The target is the YARHG domain-containing protein from an unclassified Hyphomicrobium, and the binder is a nanobody.

Target sequence: MKRAFYVVVALAFAGPAMAGDEDPARLCFEDVGCVQNRVIARADAERLGCDQLWTVRNGIFAARGYCFHTERGKQEFGNDGCRYPVQEDVPLNDFERANIRIIQSIEKRRGC

Starting nanobody sequence: EVQLVESGGGLVQAGDSLRLSCTASGRTFSISLTAWFRQAPGKEREFVSVIRRSDGSTDYADSVRGRFSISADSAKNTVYLQMNSLKPEDTAVYYCAVRYYWIPGQQRPPSGYRHWGQGTQVTVSS

Predicted structure:
């Protein structure tokens, strides 16, 4: 009696592995992409609602150590390990500043 | 605000399988990561698995790799955890959590997640 066991060698990829080469300090959003090393497309930001725009803009500040004063900011990002209680003191790079300006212009136009 | 509801927990025997569900409602559009954590009595909450919505990429704790599989159904706003070959040490309350952003290599710590479900109990008897 011979039992033929066909072992299907399933390659262990249920989906692509999450980043094996970690690129430190790169903040990314699904809607607009990474915000610390590129300027987002205005068209991408235009598709976002007020809550999403708020999340991207404040995420930039959170990643740089801003200490939120609003309950919304504390609840969304937390203040654990924050360093800058004054938003103007937060050390942003040129990409981050440009991205904030794009988002703020859209927020202002919509009355967010 | 997002609301997360876990389901599918229960009592099973060692070697059994179980599928957990995490269904999101409310602010679901921009979810970047959905993760599973677990907490056994007297222990800290520990990372189990995570999936990134946009590209389906996944990560697993070493203790579950090869036994657990995370997947998503975007039409239902639901993320699943298929748990095979369950062991008594898998006994815990399982929580789902979401994040609206992603930093490569920083997806595992529970302190990075601000939006949690209430959990579902999984008990694996020997």
């Amino acid at each position: 009696m011979k039992r033929a066991f066909y072992v299907v060698v399933a390659l262990a990829f249920a989906g692509p592995a999450m980043a094996g080469d970690e690129d430190p300090a790169r903040l990314c959003f699904e809607d607009v992409g990474c915000v610390q090393n590129r300027v987002i497309a205005r068209a991408d930001a235009e598709r976002l609602g007020c809550d999403q725009l708020w999340t991207v803009r404040n995420g930039i500040f959170a990643a740089r150590g801003y200490c939120f004063h609003t309950e919304r900011g504390k609840q969304e990002f937390g203040n654990d390990g924050c360093r800058y209680p004054v938003q103007e003191d937060v050390p942003l790079n040129d990409f981050e500043r440009a991205n904030i300006r794009i988002i703020q212009s859209i927020e202002k136009r919509r009355g967010c | 605000e997002v609301q997360l509801v876990e389901s599918g927990g229960g009592l099973v025997q060692a070697g059994d399988s179980l599928r957990l569900s995490c269904t999101a409602s409310g602010r679901t559009f921009s979810i970047s990561l959905t993760a599973w954590f677990r907490q056994a009595p007297g222990k800290e909450r520990e990372f189990v698995s995570v999936i990134r919505r946009s590209d389906g990429s996944t990560d697993y704790a070493d203790s579950v790799r090869g036994r657990f599989s995370i997947s998503a159904d975007s039409a239902k706003n639901t993320v699943y955890l298929q748990m095979n070959s369950l062991k008594p040490e898998d006994t815990a309350v399982y929580y789902c959590a979401v994040r609206y952003y992603w930093i490569p290599g920083q997806q595992r710590p529970p302190s990075g997640y601000r939006h949690w479900g209430q959990g579902t109990q999984v008990t694996v008897s020997s």

Both structures and outcomes here are computed: a structure prediction model's confidence in the interface stands in for binding, and nothing is measured in a lab. Residues are numbered sequentially along each chain, not by an antibody scheme.

## Round 1: R27→H/S30→Y/H115→R

For binding to the target, R27→H/S30→Y/H115→R is predicted to be detrimental. In the starting design, R27 and S30 sit in CDR1 and H115 in CDR3. R27 forms a salt bridge with the target's E76 and a hydrogen bond to its T55. S30 hydrogen-bonds to D31 and Q52, and H115 both hydrogen-bonds to E76 and lies against it. With the three mutations in place, the model can't settle on a placement, so the new contacts can't be read. One plausible cost is at position 27, since histidine is mostly uncharged at neutral pH and makes a weaker partner for an acidic residue. The starting design remains the working design.

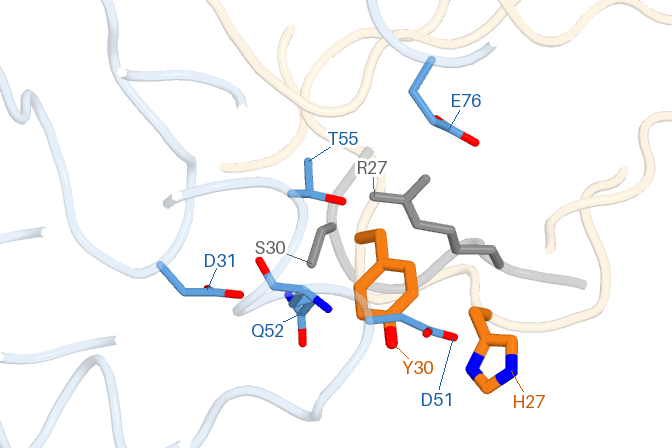
Binder mutations S30→Y and R27→H near target residues D31, D51, Q52, T55 and E76, with old side chains in gray, new ones in orange and the target in blue. Dashes in these pictures mark polar contacts in a single prediction; the discussion ignores those that don't recur across predictions.

## Round 2: R27→K/T58→S/Y100→N

Looking at R27→K/T58→S/Y100→N, the predicted binding verdict is unfavorable. R27 again starts with its salt bridge to E76 and hydrogen bond to T55. T58, in CDR2, pairs backbone to backbone with the target's P16 and M18, while Y100, in CDR3, only grazes F29, T55 and E76. The variant has no reliable pose to compare. Lysine keeps the positive charge at 27, but Y100→N swaps a large aromatic ring for a small polar group, which may cost contact surface. With three mutations made together, none can be singled out. The working design stays as it is.

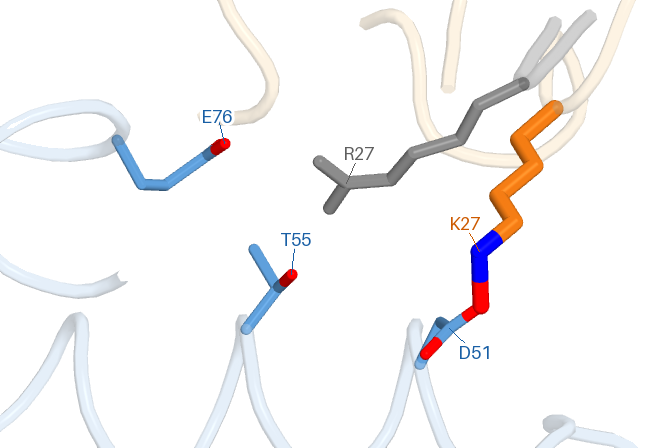
The R27→K mutation in the binder, with target residues D51, T55 and E76.

## Round 3: F29→I/L33→E

Once F29→I/L33→E is in the sequence, predicted affinity will be about unchanged. Both positions are in CDR1. F29 rests against the target's Q52, and L33 just brushes M18. After the change, the nanobody adopts a different pose in which I29 only skims E30 and E33 has no lasting contact with the target. Since the whole placement differs, the contacts don't explain why the prediction holds level. A tie isn't enough to replace the working design, so neither mutation is carried forward.

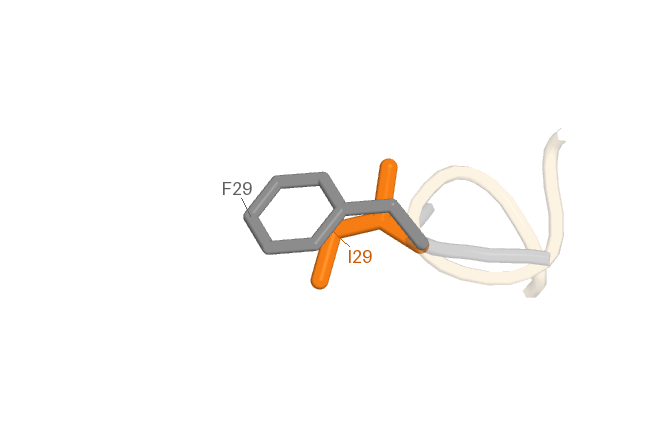
The F29→I mutation, with the old binder laid onto the new pose and no target residue close enough to be drawn.

## Round 4: S57→N

For binding to the target, S57→N is predicted to be neutral. S57 belongs to CDR2 and sits against the target's P16 and M18. Asparagine is larger and more polar, and it finds no steady partner there. The pose shifts too: the binder's R53 now lies against E30, while S32 and R52 lose their contacts with that same residue, including R52's salt bridge. The gain at R53 may roughly offset those losses. The working design is still the starting one.

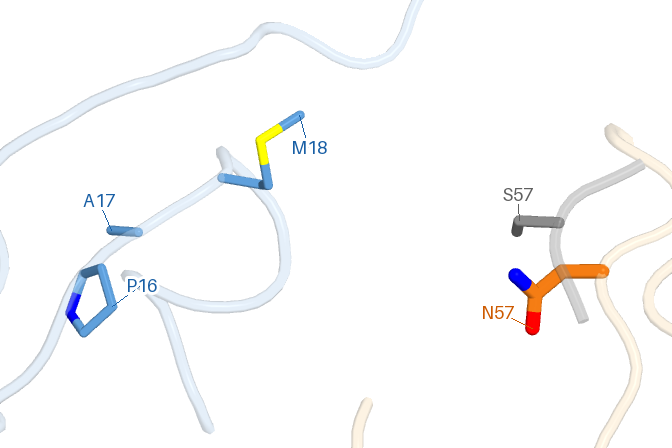
The S57→N mutation beside target residues P16, A17 and M18.

## Round 5: Q106→R

Looking at Q106→R, the predicted binding verdict is strongly favorable. Q106, in CDR3, has no steady contact with the target. In its place, the R106 side chain hydrogen-bonds to the backbone of the target's A62 and F77. The pose shifts, and Y101 gains packing against T55 and hydrogen bonds to both the backbone and side chain of E76. In exchange, R27 loses its salt bridge and hydrogen bond, and F29 leaves Q52. Arginine is longer than glutamine and can form more hydrogen bonds, which probably helps it engage a surface that glutamine leaves alone. This is the only mutation in the round, so the predicted gain belongs to it, and Q106→R becomes part of the working design.

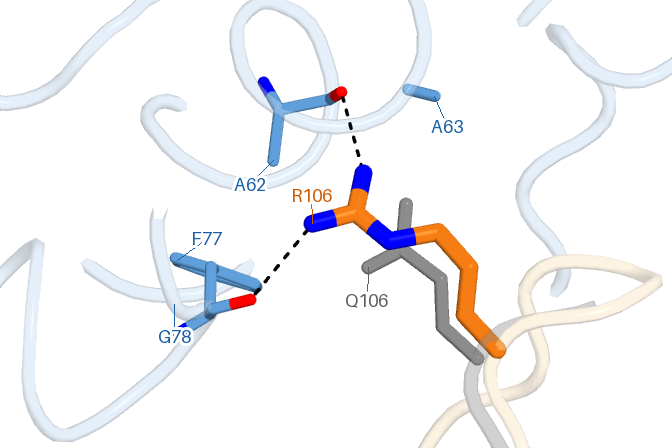
The Q106→R mutation near target residues A62, A63, F77 and G78, with the old binder laid onto the new pose.

## Round 6: S32→A/Y101→R/R114→N

Once S32→A/Y101→R/R114→N is in the sequence, predicted affinity will be much lower. S32, in CDR1, grazes the target's C28 and E30. The other two residues are in CDR3 and do far more. Y101 is packed among L27, F29, T55 and F77 and hydrogen-bonds to E76. R114 forms salt bridges with D51 and E76 and a hydrogen bond to T55. The model offers no trustworthy pose for the variant. Replacing an aromatic ring with a charged chain in a partly greasy setting is a likely problem, though the three changes can't be separated. The working design keeps Q106→R and nothing from this round.

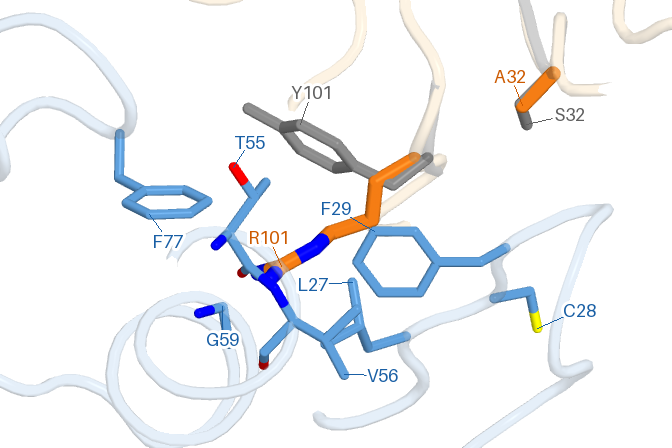
Mutations Y101→R and S32→A around target residues L27, C28, F29, T55, V56, G59 and F77, with the variant laid onto the earlier design's pose.

## Round 7: S57→M/Y100→L/Y101→N

For binding to the target, S57→M/Y100→L/Y101→N is predicted to be strongly detrimental. S57 sits against the target's P16 and M18, and Y100 lightly touches C28, F29 and E30. Y101 has the richest set of contacts, with L27, F29, T55, F77 and E76. Again, the variant yields no dependable placement. Asparagine is polar and lacks a ring, so it probably can't fill the space Y101 occupies, but the other two mutations may share the blame. The working design doesn't change.

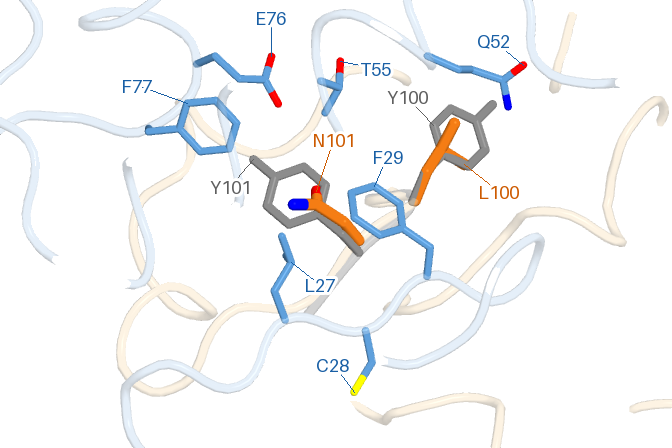
Mutations Y101→N and Y100→L near target residues L27, C28, F29, Q52, T55, E76 and F77, with the variant laid onto the earlier design's pose.

## Round 8: L33→R/R52→K

Looking at L33→R/R52→K, the predicted binding verdict is strongly unfavorable. L33, in CDR1, has a passing contact with the target's M18. R52, in CDR2, sits near the target's R26, where two positive charges face each other. Lysine doesn't relieve that repulsion, and L33→R adds another positive charge to the binder in place of a greasy side chain, which may make matters worse. The variant's position is too uncertain to show new contacts. Both mutations are dropped.

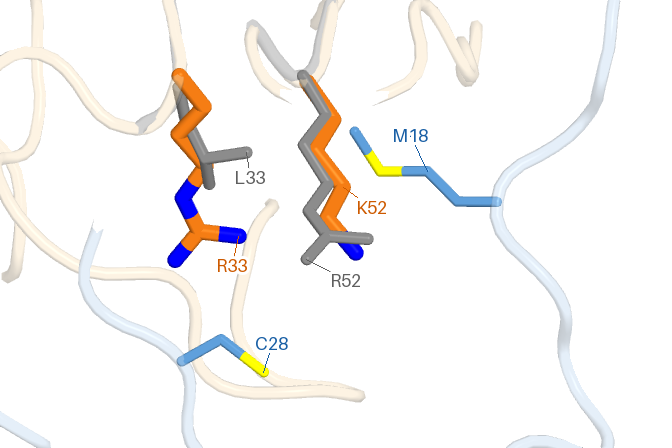
Mutations R52→K and L33→R with target residues M18 and C28, the variant laid onto the earlier design's pose.

## Round 9: F29→H/S32→T/P104→E

Once F29→H/S32→T/P104→E is in the sequence, predicted affinity will be higher. In CDR1, H29 touches E30 and D31 as lightly as F29 did, while the T32 side chain gains a hydrogen bond to the backbone of E30. In CDR3, P104 rests against the target's R26. E104 keeps that packing, extends it to A25, and adds a salt bridge and hydrogen bonds with R26. The shifted pose also brings R53 against E30 and W102 against R26 and C28, while V50, S57 and T58 lose contacts with M18 or P16. An acidic side chain facing a basic one is a sensible match, though the three mutations aren't tested apart. All three join Q106→R in the working design.

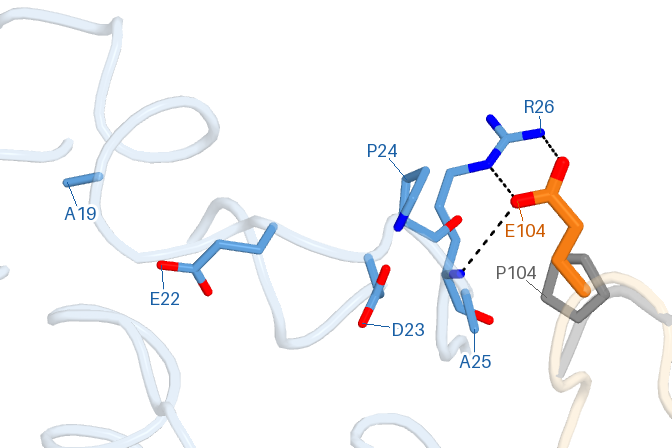
The P104→E mutation beside target residues A19, E22, D23, P24, A25 and R26.

## Round 10: H29→F/T32→S/W102→D

For binding to the target, H29→F/T32→S/W102→D is predicted to be detrimental. The first two mutations restore the starting residues in CDR1, and the third is in CDR3. F29 still only skims E30 and D31, and S32 keeps the hydrogen bond to the backbone of E30. W102 lies against the target's R26 and C28 and pairs with C28 through its backbone; D102 keeps only the backbone pairing. R53 also loses its packing against E30. These losses fit a weaker prediction, but they don't show which mutation is responsible. H29, T32 and W102 all stay.

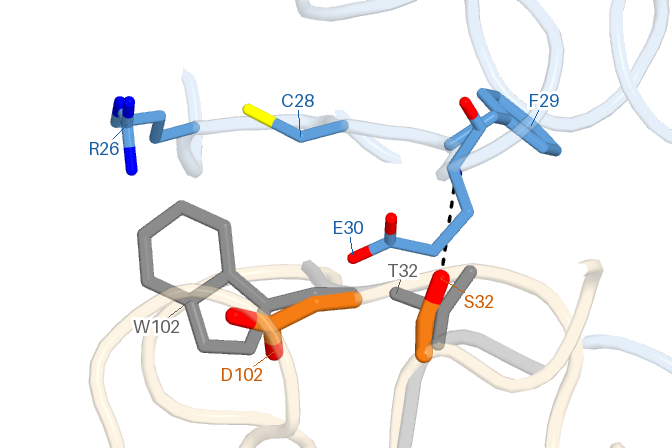
Mutations W102→D and T32→S near target residues R26, C28, F29 and E30.

## Round 11: Y100→H/Y101→F

Looking at Y100→H/Y101→F, the predicted binding verdict is strongly unfavorable. Y100 merely grazes the target's F29 and E30. Y101 is packed against L27, F29, T55, E76 and F77 and hydrogen-bonds to E76. Phenylalanine keeps the aromatic ring but lacks the hydroxyl group, so it can't make those side-chain hydrogen bonds, a likely part of the loss. The variant's pose is unreliable, and the change at 100 may also matter. Both tyrosines remain in the working design.

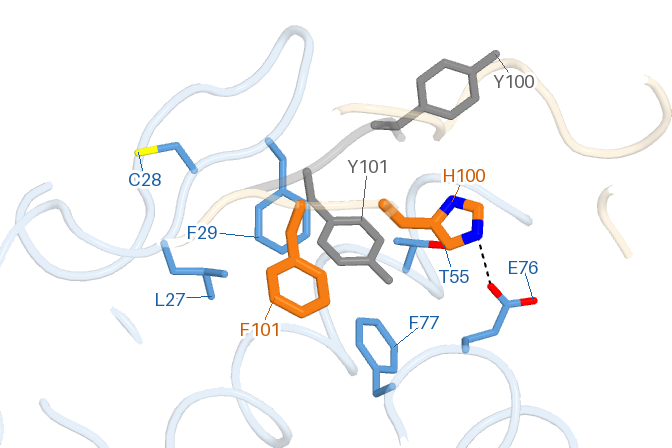
Mutations Y101→F and Y100→H around target residues L27, C28, F29, T55, E76 and F77.

## Round 12: Y101→G/G112→I

Once Y101→G/G112→I is in the sequence, predicted affinity will be much lower. Both positions are in CDR3. Glycine has no side chain, so the packing and hydrogen bonds of Y101 vanish, leaving a faint touch on the target's C28 and F29. G112 grazes Q75 and E76, while I112 finds nothing steady. The pose shifts: R27 regains a salt bridge with E76 but sits close to the like-charged R72, and S30, T32 and W102 each lose a contact. The missing tyrosine side chain probably accounts for much of the drop, although G112→I clouds the comparison. Neither mutation is kept.

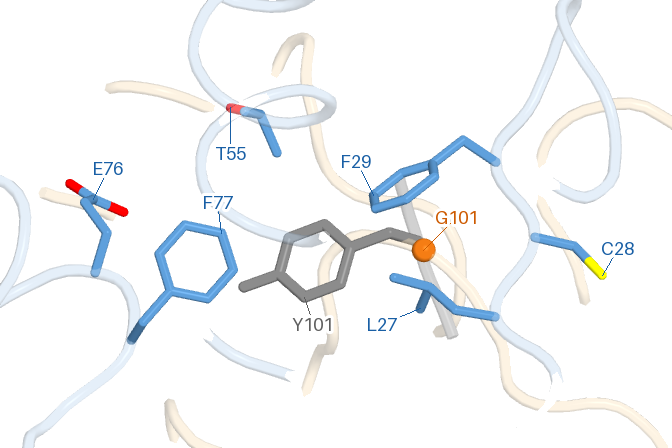
The Y101→G mutation amid target residues L27, C28, F29, T55, E76 and F77.

## Round 13: T34→V

For binding to the target, T34→V is predicted to be neutral. T34 is in CDR1 but has no steady contact with the target, and neither does V34. The two side chains are similar in size, and the lost hydroxyl group wasn't bonded to the target, which fits the level result. The working design keeps its threonine.

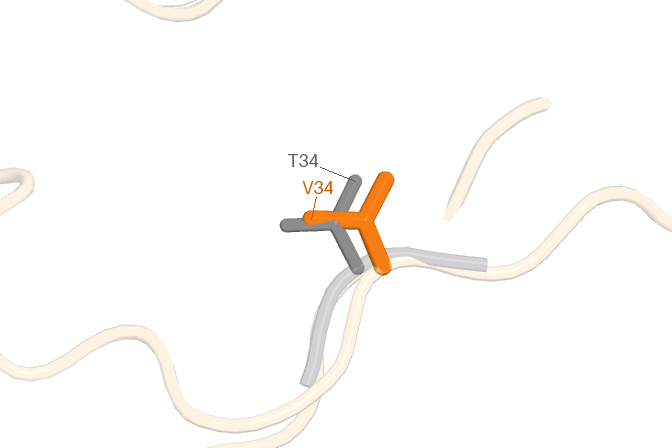
The T34→V mutation, with no target residue close enough to be drawn.

## Round 14: S30→H/S54→L

Looking at S30→H/S54→L, the predicted binding verdict is unfavorable. In CDR1, S30 hydrogen-bonds to the target's D31; H30 keeps that bond and adds packing against the same residue. In CDR2, S54 and L54 both have only slight contact with E30. On contacts alone the variant looks no poorer, so they don't explain the lower prediction. The two serines stay.

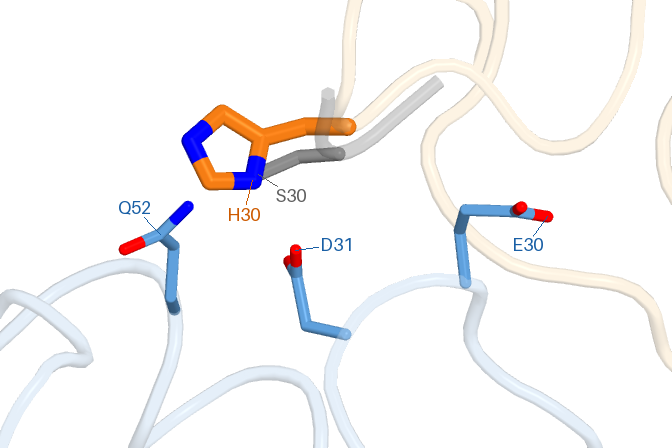
The S30→H mutation with target residues E30, D31 and Q52.

## Round 15: I31→N

Once I31→N is in the sequence, predicted affinity will be much lower. I31 is in CDR1 and brushes the target's E30, and N31 does the same. This mutation is tested alone, so the large drop is its own, yet the contacts don't account for it. A greasy side chain gives way to a polar one, and the effect may lie within the nanobody rather than at the interface. The isoleucine is retained.

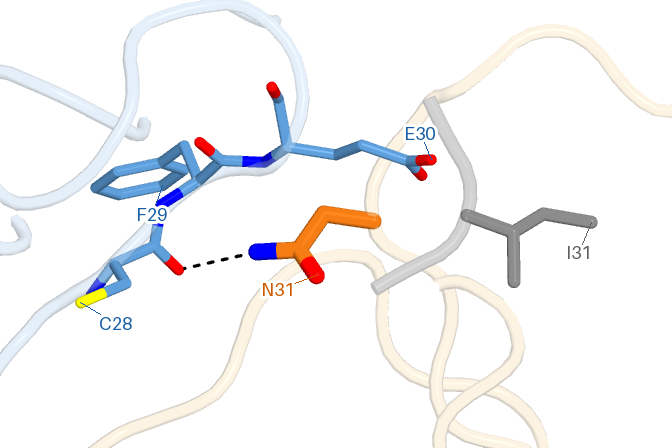
The I31→N mutation near target residues C28, F29 and E30.

## Round 16: W102→D/R114→G

For binding to the target, W102→D/R114→G is predicted to be beneficial. Both positions are in CDR3. D102 gives up the tryptophan's packing against the target's R26 and C28 but keeps the backbone pairing with C28. R114 loses its salt bridges with D51 and E76 and its hydrogen bond to T55, while G114 hydrogen-bonds to Q75 through its backbone. Elsewhere, R27 moves against D51 and hydrogen-bonds to Q52, and S30 packs against Q52. Y101 loses its contacts with T55 and the E76 side chain. Removing the large, charged R114 side chain may leave room for R27 near D51. W102→D also appears in round 10's weaker combination, so its effect seems to depend on its companions. Both mutations enter the working design.

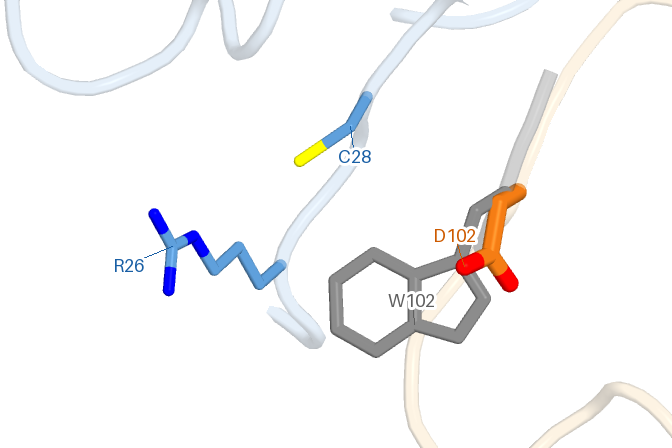
The W102→D mutation beside target residues R26 and C28.

## Round 17: R53→K

Looking at R53→K, the predicted binding verdict is strongly unfavorable. R53, in CDR2, lies against the target's E30. Lysine is also positively charged, but the model finds no convincing pose with it. Charge alone therefore seems insufficient, and arginine's larger head group may cover E30 better. As the only mutation here, R53→K owns the predicted loss, and the arginine stays.

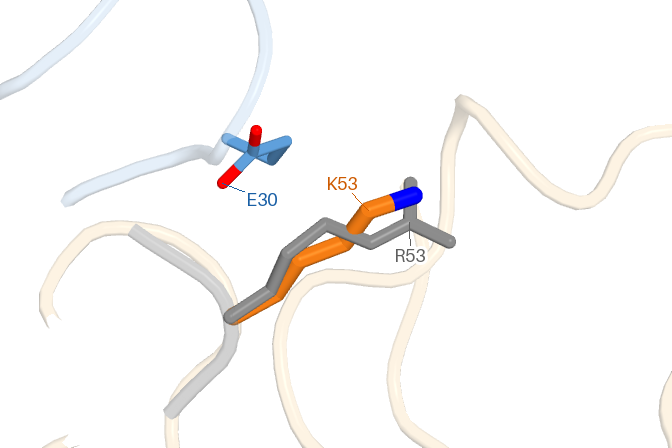
The R53→K mutation facing target residue E30, with the variant laid onto the earlier design's pose.

## Round 18: R27→I/S30→D

Once R27→I/S30→D is in the sequence, predicted affinity will be much lower. In the working design, R27 lies against the target's D51 and hydrogen-bonds to Q52, while S30 hydrogen-bonds to D31 and packs against Q52. Isoleucine has neither charge nor hydrogen-bonding groups in its side chain, and D30 would place a negative charge near the acidic D31. Either could plausibly hurt, but no clear pose emerges to separate them. The design from round 16 stands.

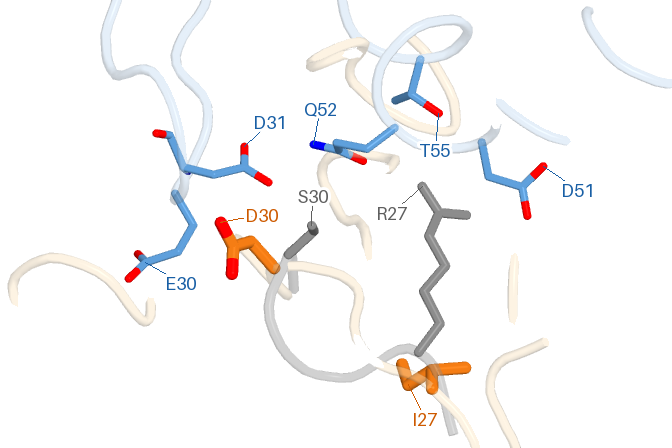
Mutations R27→I and S30→D near target residues E30, D31, D51, Q52 and T55, with the variant laid onto the earlier design's pose.

## The final design

The best design overall is the one from round 16, carrying F29→H/S32→T/W102→D/P104→E/Q106→R/R114→G. It is predicted to bind far better than the start.

Final nanobody sequence: EVQLVESGGGLVQAGDSLRLSCTASGRTHSITLTAWFRQAPGKEREFVSVIRRSDGSTDYADSVRGRFSISADSAKNTVYLQMNSLKPEDTAVYYCAVRYYDIEGRQRPPSGYGHWGQGTQVTVSS

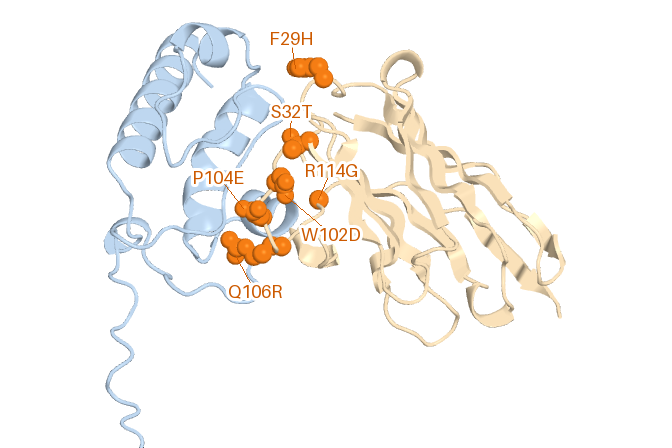
The whole final complex, with the target in pale blue, the binder in pale orange and the side chains that differ from the start as orange spheres.

## What this target wants from a binder

The predictions favor an aromatic residue with a hydroxyl group at 101. In the final model, Y101 packs against the target's L27, F29 and F77 and hydrogen-bonds to the backbone of E76. Arginine, asparagine, phenylalanine and glycine all fare much worse there, though always alongside another mutation.

They also favor matching the target's charges. Arginine at 53 suits E30, and lysine is a poor substitute even when tested alone. Arginine at 27 suits the area around D51 and Q52; histidine, lysine and isoleucine all appear in weaker combinations. Glutamate at 104 suits R26, with the caution that it arrives with two other mutations.

A small serine at 30 looks safest beside D31 and Q52, since tyrosine, histidine and aspartate all occur in losing sets. Arginine at 106 has the clearest support of any gain because it is tested alone, even if it isn't among the main contacts of the final model. Isoleucine at 31 is also worth keeping, for reasons the contacts don't reveal.

What to avoid is trimming or charging position 101, adding acid next to D31, and assuming that more contacts always help. Position 114 does well as glycine when 102 is aspartate, despite the salt bridges given up.